# Side-chain changes in a minibinder directed at GreA

The target was GreA, a bacterial transcription elongation factor, here from the Terrabacteria group. The modelled site combined a β-strand surface with neighbouring loops.

Target sequence: MVKQVVLTKEGLEKLENELEELKSVKRKEVAEKIKVALSFGDLSENSEYDEAKNEQAIIEARIADIEVLLKNVRVLDESELSSENVHIGSKVELRVVNPETGSSRVVNYRMVGSNEADPVNGCISDESAVGKAILDHGIGDKVTVEVPAGVMEYEILAISK

Starting binder sequence: PTEFQRLQEEVERGRRFSPEEVFRRLRNADEEGRENVLFLYEAGELEEALRRVYRGPRREVRRVFRLLEEDLRSQ

Predicted starting complex, target first:
């Protein structure tokens, strides 16, 4: 029914820690924010209450999502973590070339499942355009990826765990 | 930390930003912050990164993306 989610051991620990923080800290913090917003009565705008209620909804939705994920998780064992080809859990070093400008950059990513995607911190999803393109490829492979910036060429320079 | 990382941390603490403020902070980031924006753009991750720091409608995320794209291409 529900797809099995594949995680590294580190990824599982992060989700478990996030879940605990949401349930034991964030849920209580937002409940207090709502209580404080209601205590202002006629002297405050509804905006603080509305913001707190929206935050509460986000917190509860995230809790529910993580709980579903944790019921369907498979943890990669160490024998599945390889430096020969890209998989979930891999750290990859890529050369990206923009053929339109001639520019080239070396970038470093961690490949993660889509529920762990965090491009701000260099964690790309195996379901993203770049992630799908490099999945299962090895060092020296070149792939072409269509992104909003145009068509980019990625070369896999290094894979580690 | 990059300006994107600062914005994300503030959002995680419950702060909310207007799309105009997100654009302004990223446009006015220091050189490392601007290189980070270019990096995300060329990686095809800029729009997703914007969704991490702005929790409003997708139309507004797209608008900030286009403003940043125009800024990057004019240089």
């Amino acid at each position: 029914m529900v797809k099995q989610v594949v995680l590294t051991k580190e990824g599982l620990e992060k989700l478990e820690n996030e879940l605990e923080e949401l349930k034991s800290v964030k849920r209580k913090e937002v409940a207090e924010k709502i209580k404080v917003a209601l205590s202002f009565g006629d002297l405050s705008e509804n905006s603080e209450y509305d913001e707190a209620k929206n935050e509460q909804a986000i917190i509860e939705a995230r809790i529910a999502d993580i709980e579903v994920l944790l019921k369907n998780v498979r943890v990669l064992d160490e024998s599945e973590l390889s430096s020969e080809n890209v998989h979930i859990g891999s750290k990859v070093e890529l050369r990206v070339v923009n053929p339109e400008t001639g520019s080239s950059r070396v970038v470093n990513y961690r490949m993660v499942g889509s529920n762990e995607a965090d491009p701000v911190n260099g964690c790309i999803s195996d379901e993203s355009a770049v992630g799908k393109a490099i999945l299962d490829h090895g060092i020296g492979d070149k792939v072409t990826v269509e992104v909003p910036a145009g068509v980019m060429e990625y070369e896999i320079l290094a894979i580690s765990k | 930390p990059t300006e994107f990382q600062r914005l994300q941390e503030e959002v995680e603490r419950g702060r909310r930003f207007s799309p105009e403020e997100v654009f302004r902070r990223l446009r006015n980031a220091d050189e490392e912050g601007r290189e980070n924006v270019l990096f995300l753009y060329e990686a095809g991750e800029l729009e997703e990164a914007l969704r991490r720091v702005y929790r409003g409608p997708r139309r507004e995320v797209r608008r900030v993306f286009r403003l940043l794209e125009e800024d990057l291409r004019s240089q």

The 75-residue helical binder initially met the target's loop at A117 to N121, its strand residues R105, V107, Y109, M152 and Y154, and a second loop at P148 and A149. All structures and effects on binding were computed from predicted models, not measured. Each step was made on, and compared with, the running best.

## Step 1. F4->W + E45->W

This pair ranked lower and was discarded. Binder F4, in helix 1, had rested on target V120, and E45, in helix 4, on target P119 and I124. The variant could not be placed reliably, perhaps because one or both indole rings crowded the loop.

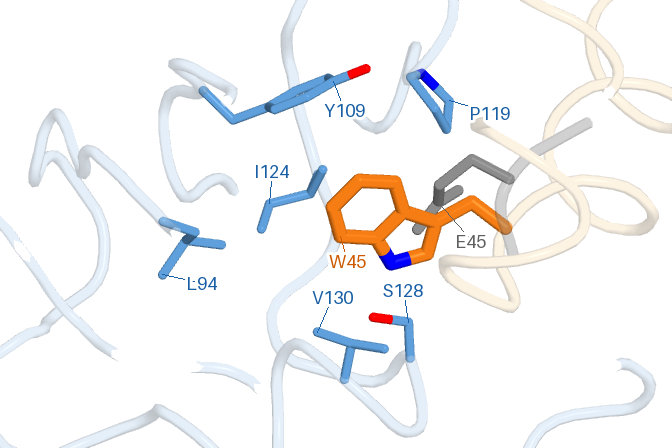
E45->W near target Y109, P119 and I124, with the old side chain gray, the new one orange and target residues blue. Each close-up shows one of several predicted models, with close polar atoms joined by dashes; only those that persist from model to model count as bonds in the text.

## Step 2. Q8->R + E35->R

The variant was expected to be a much weaker binder and was dropped. Q8, in helix 1, had hydrogen-bonded to target D118 and N121, while E35, in helix 3, had formed a salt bridge with target R105. No dependable pose emerged. Repulsion between arginines was plausible, but the mutations were not separated.

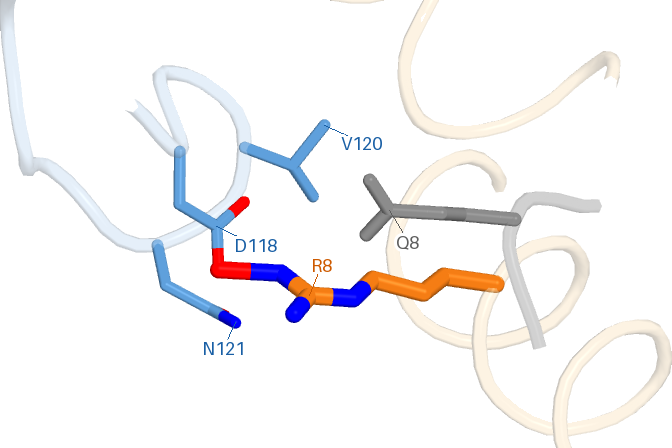
Q8->R beside target D118, V120 and N121.

## Step 3. N36->H

This mutation was predicted to be helpful and gave the new running best. N36, in helix 3, had made no lasting contact, whereas histidine lay against target V120 and hydrogen-bonded to its backbone. A ring offering both packing and a polar nitrogen apparently outweighed the loss of binder Q8's bond to target N121 and binder E48's packing on P119.

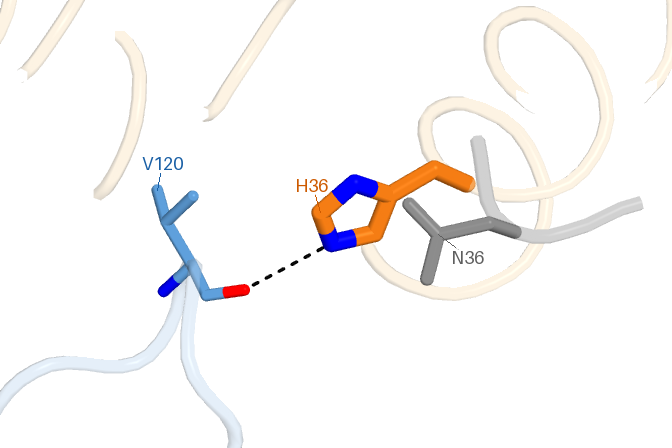
N36->H beside target V120.

## Step 4. E35->D + L40->A

Shortening these helix 3 residues was expected to hurt badly, and was not retained. E35 had by then only grazed target R105, while L40 had packed against target P119. The resulting pose was uncertain. Lost hydrophobic cover for the proline was a possible cause, though reduced acidic reach could also have mattered.

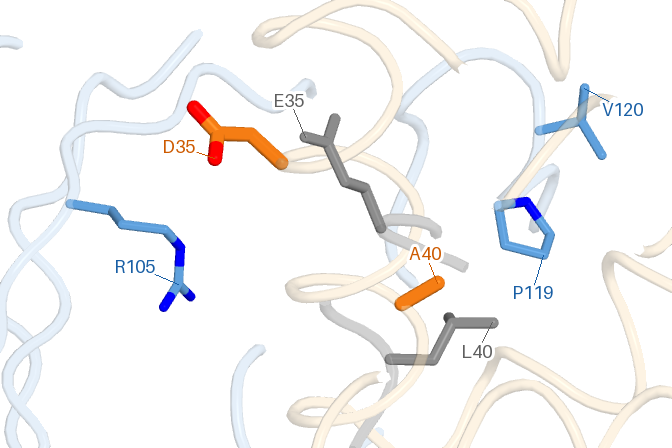
L40->A and E35->D with target R105, P119 and V120.

## Step 5. Y41->L

The leucine variant ranked far lower and was rejected. Y41, in helix 3, had lain against target A149, and without it no credible pose remained. Hydrophobicity alone seemed insufficient: this loop may have required tyrosine's flat ring or longer reach.

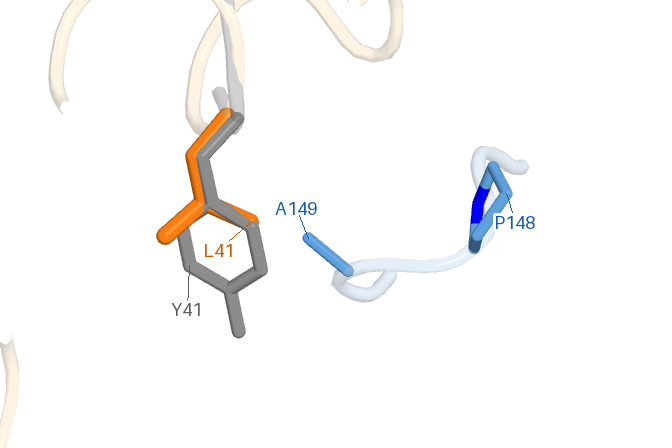
Y41->L beside target P148 and A149.

## Step 6. Q8->L + E45->A

This combination was predicted to be very harmful and was set aside. Binder Q8 had bonded to target D118 and leaned on V120, while binder E45 had packed on P119. The complex was no longer modelled confidently. Leucine cannot replace an amide's hydrogen bond, although the shortening at 45 remained an alternative explanation.

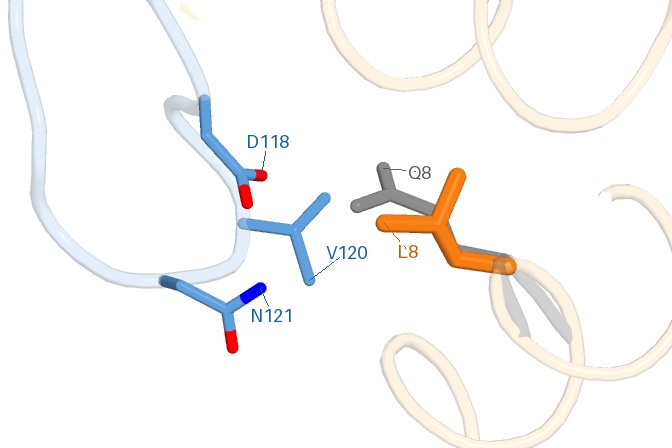
Q8->L, superposed on the earlier design's pose, with target D118, V120 and N121.

## Step 7. A49->W

This variant greatly underperformed in silico and was abandoned. A49, in helix 4, had just brushed target P119 and V120. Tryptophan yielded no reliable placement, suggesting that alanine's slight contact marked a tight space rather than a cavity to fill.

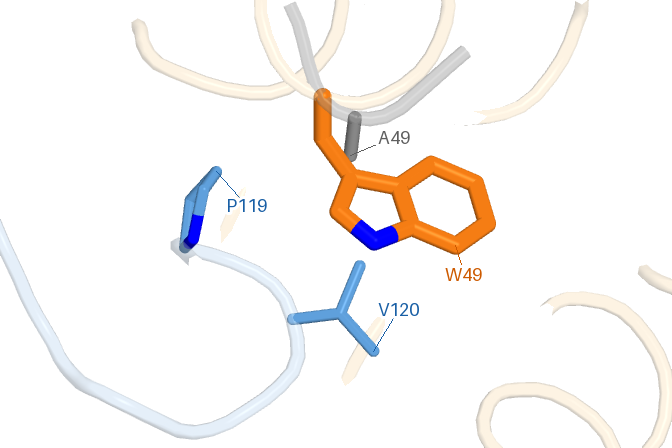
A49->W, overlaid on the earlier design's pose, near target P119 and V120.

## Step 8. E69->L

The mutation was expected to hurt and was not kept. E69, in helix 5, had only skimmed target P148, and leucine found no stable partner. So small a change in contacts did not explain the outcome.

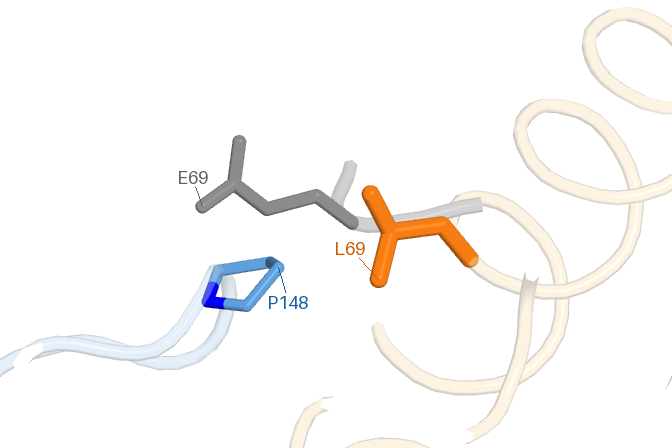
E69->L near target P148.

## Step 9. L38->R + E48->D

The pair was predicted to be harmless, leaving the running best unchanged. L38, in helix 3, had packed on target R105, and E48, in helix 4, had grazed target P119. Neither replacement held a contact, while binder L40 gained packing on target V120. The original contacts were probably peripheral or compensated.

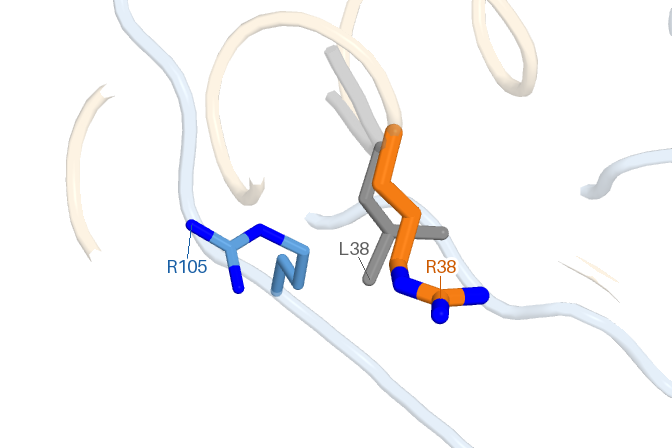
L38->R near target R105.

## Step 10. F4->K + Q8->H

These helix 1 mutations ranked far lower and were discarded. Both original residues had packed on target V120, with Q8 also bonding to D118, and the variant's position was unresolved. Lysine lacks a broad nonpolar face and histidine lacks glutamine's flexibility, so either could have spoiled the fit.

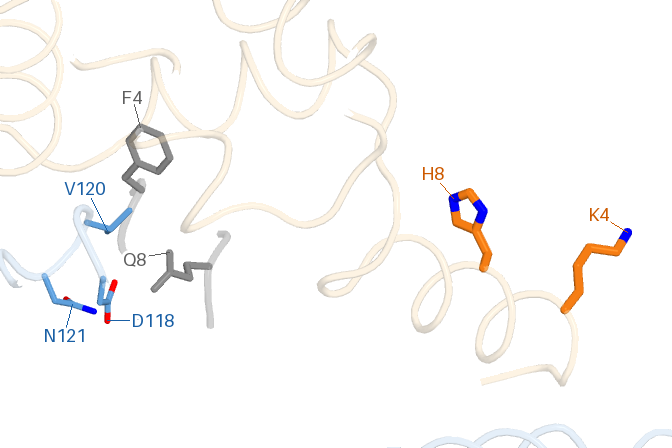
Q8->H and F4->K, superposed on the earlier design's pose, with target D118, V120 and N121.

## Step 11. F39->N + E45->P

The variant ranked about level and was not adopted. F39, in helix 3, had covered target R105, V107 and Y109; asparagine reached only V107. Binder P45 still met target P119, as did E48 and A49 now, and binder A43 gained packing on Y109. This redistribution may have offset the missing ring.

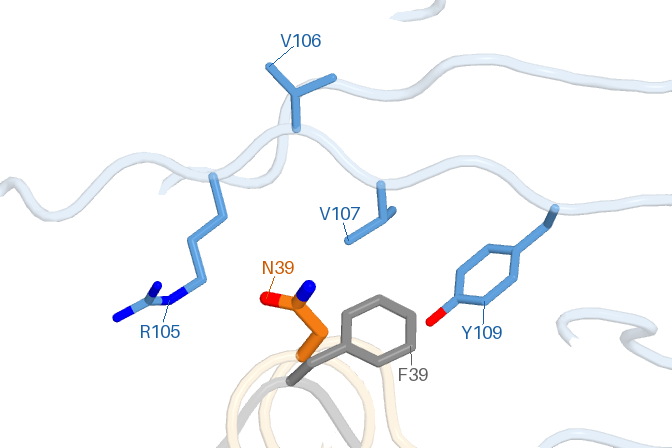
F39->N near target R105, V107 and Y109.

## Step 12. Q5->E + E42->V

This variant was expected to be a far weaker binder and was dropped. Q5, in helix 1, had packed on target V120 and bonded to N121. E42, in helix 3, had paired with target R105 and lain against M152. No trustworthy pose remained. Valine cannot form a salt bridge, and glutamate at 5 lacks an amide donor; either loss could have contributed.

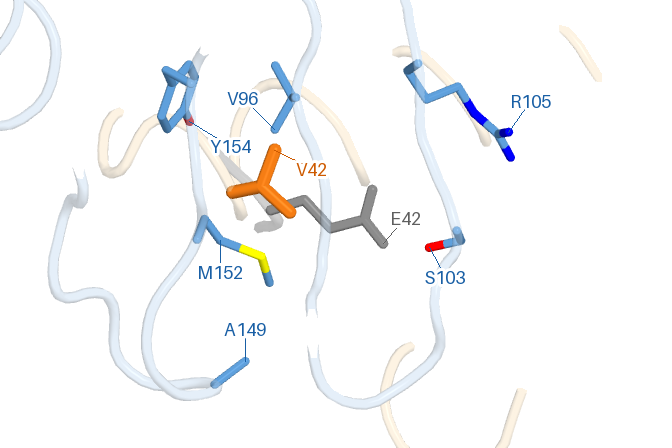
E42->V among target R105, A149, M152 and Y154.

## Step 13. F65->E

The mutation was predicted to be neutral and was not carried forward. F65, in helix 5, had packed on target P148, which glutamate scarcely reached. Binder E48 and R52 gained packing on target P119 and D118, respectively. The aromatic contact thus appeared dispensable.

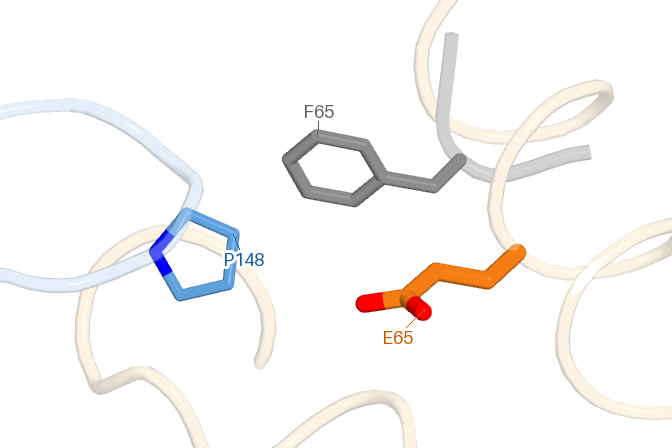
F65->E beside target P148.

## Step 14. R13->Y + F39->E

This pair strongly outperformed the running best in silico and replaced it. R13, in helix 1, had grazed target I58, and tyrosine made no persistent contact. Binder E39 kept phenylalanine's packing on target R105 and V107 and hydrogen-bonded to Y109. Elsewhere, binder E35 regained its salt bridge with R105, L40 reached V120, and R73 bonded to the P148 backbone.

Glutamate plausibly suited this mixed surface, offering methylenes to the valine and a carboxylate near the tyrosine hydroxyl and arginine. Neither mutation was tested alone, however, so the gain belonged to the pair.

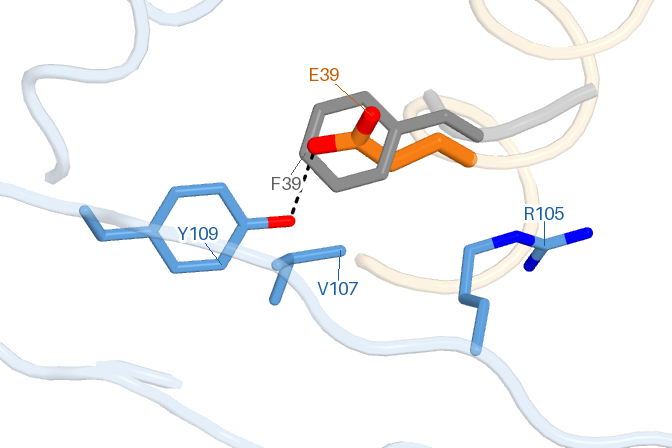
F39->E with target R105, V107 and Y109.

## Step 15. E48->M

Methionine was predicted to be harmless but was not retained. It packed on target P119, which binder E48 had only brushed. Meanwhile binder R52 exchanged its own P119 packing for a salt bridge with target D118, and these changes may have cancelled.

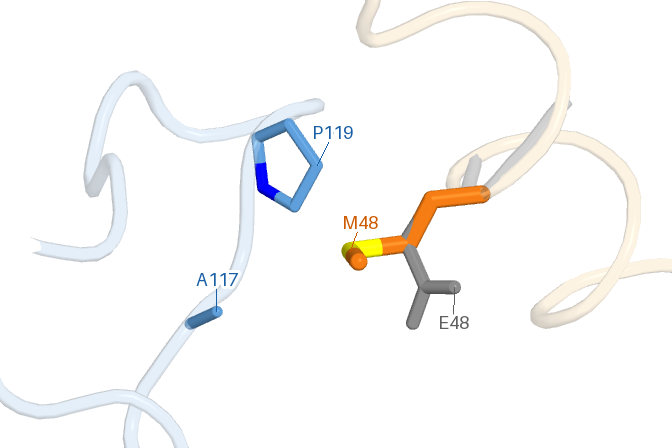
E48->M near target A117 and P119.

## Step 16. Q5->H + E45->A

The variant ranked much the same, and the running best stood. Binder H5 kept the packing on target V120 but bonded to its backbone instead of N121. Binder A45 still met target P119, where E48 replaced R52 as a packing partner. Tolerance of alanine here pointed to Q8->L as the likelier culprit in step 6, although the backgrounds differed.

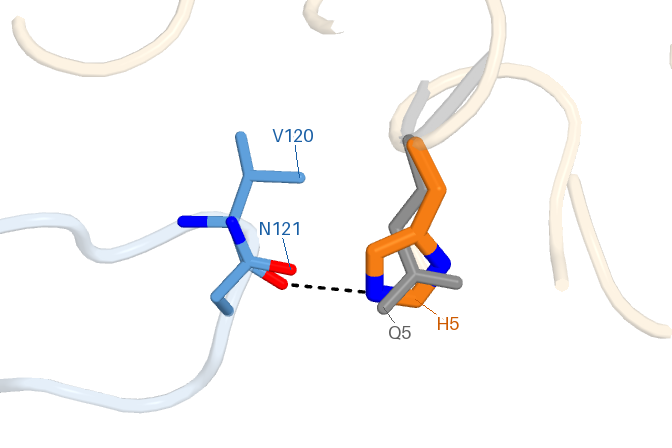
Q5->H beside target V120 and N121.

## Step 17. E42->R + R52->F

The pair was expected to hurt severely and was rejected. Binder E42 had bonded to target N98, R105 and, through a backbone hydrogen bond, Y154; arginine kept only the M152 packing. In helix 4, F52 packed on target D118 and P119 but lost R52's bond to the A117 backbone.

Binder L38 and E39 also left R105, and E39 lost its Y109 bond, while Q8 gained a bond to N121 and A49 packed on P119. Charge reversal beside R105 plausibly disrupted this network, though its effect was not isolated.

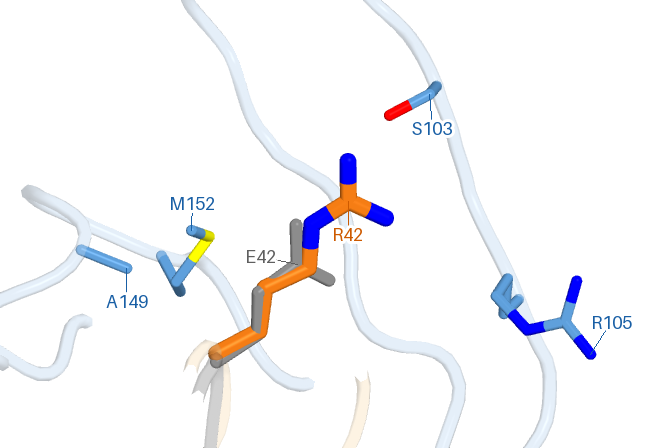
E42->R, with the old binder laid onto the new pose, near target S103, R105, A149 and M152.

## The final design

The best design came from step 14 and carried R13->Y + N36->H + F39->E. It ranked far higher than the start, with a confidently predicted interface.

Final binder sequence: PTEFQRLQEEVEYGRRFSPEEVFRRLRNADEEGREHVLELYEAGELEEALRRVYRGPRREVRRVFRLLEEDLRSQ

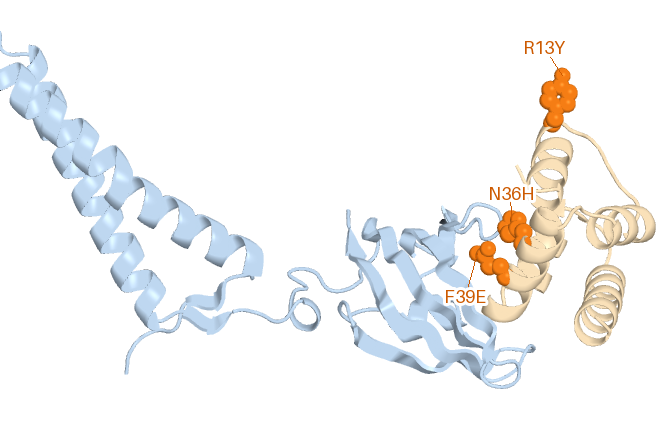
The final complex, with the target pale blue, the binder pale orange and side chains that differ from the start as orange spheres.

## What the target wanted from a binder

At the target's A117 to N121 loop, the predictions favored close packing combined with hydrogen bonds, supplied by binder F4, Q5, Q8, H36, L40 and R52. Histidine at 36 was the only individually demonstrated improvement. Every variant replacing Q8 fared badly, though always alongside another mutation. Around target R105 and Y109, the predictions favored glutamates at binder 35, 39 and 42, again on evidence from paired mutations. Against target A149, they preferred tyrosine to leucine at binder 41.

Binder positions 38, 48 and 65 tolerated change, as did histidine at 5 and small residues at 45 in some combinations. The predictions argued against bulk at 49, leucine at 69 and, less directly, tryptophans at 4 and 45 or positive charge at 35 and 42.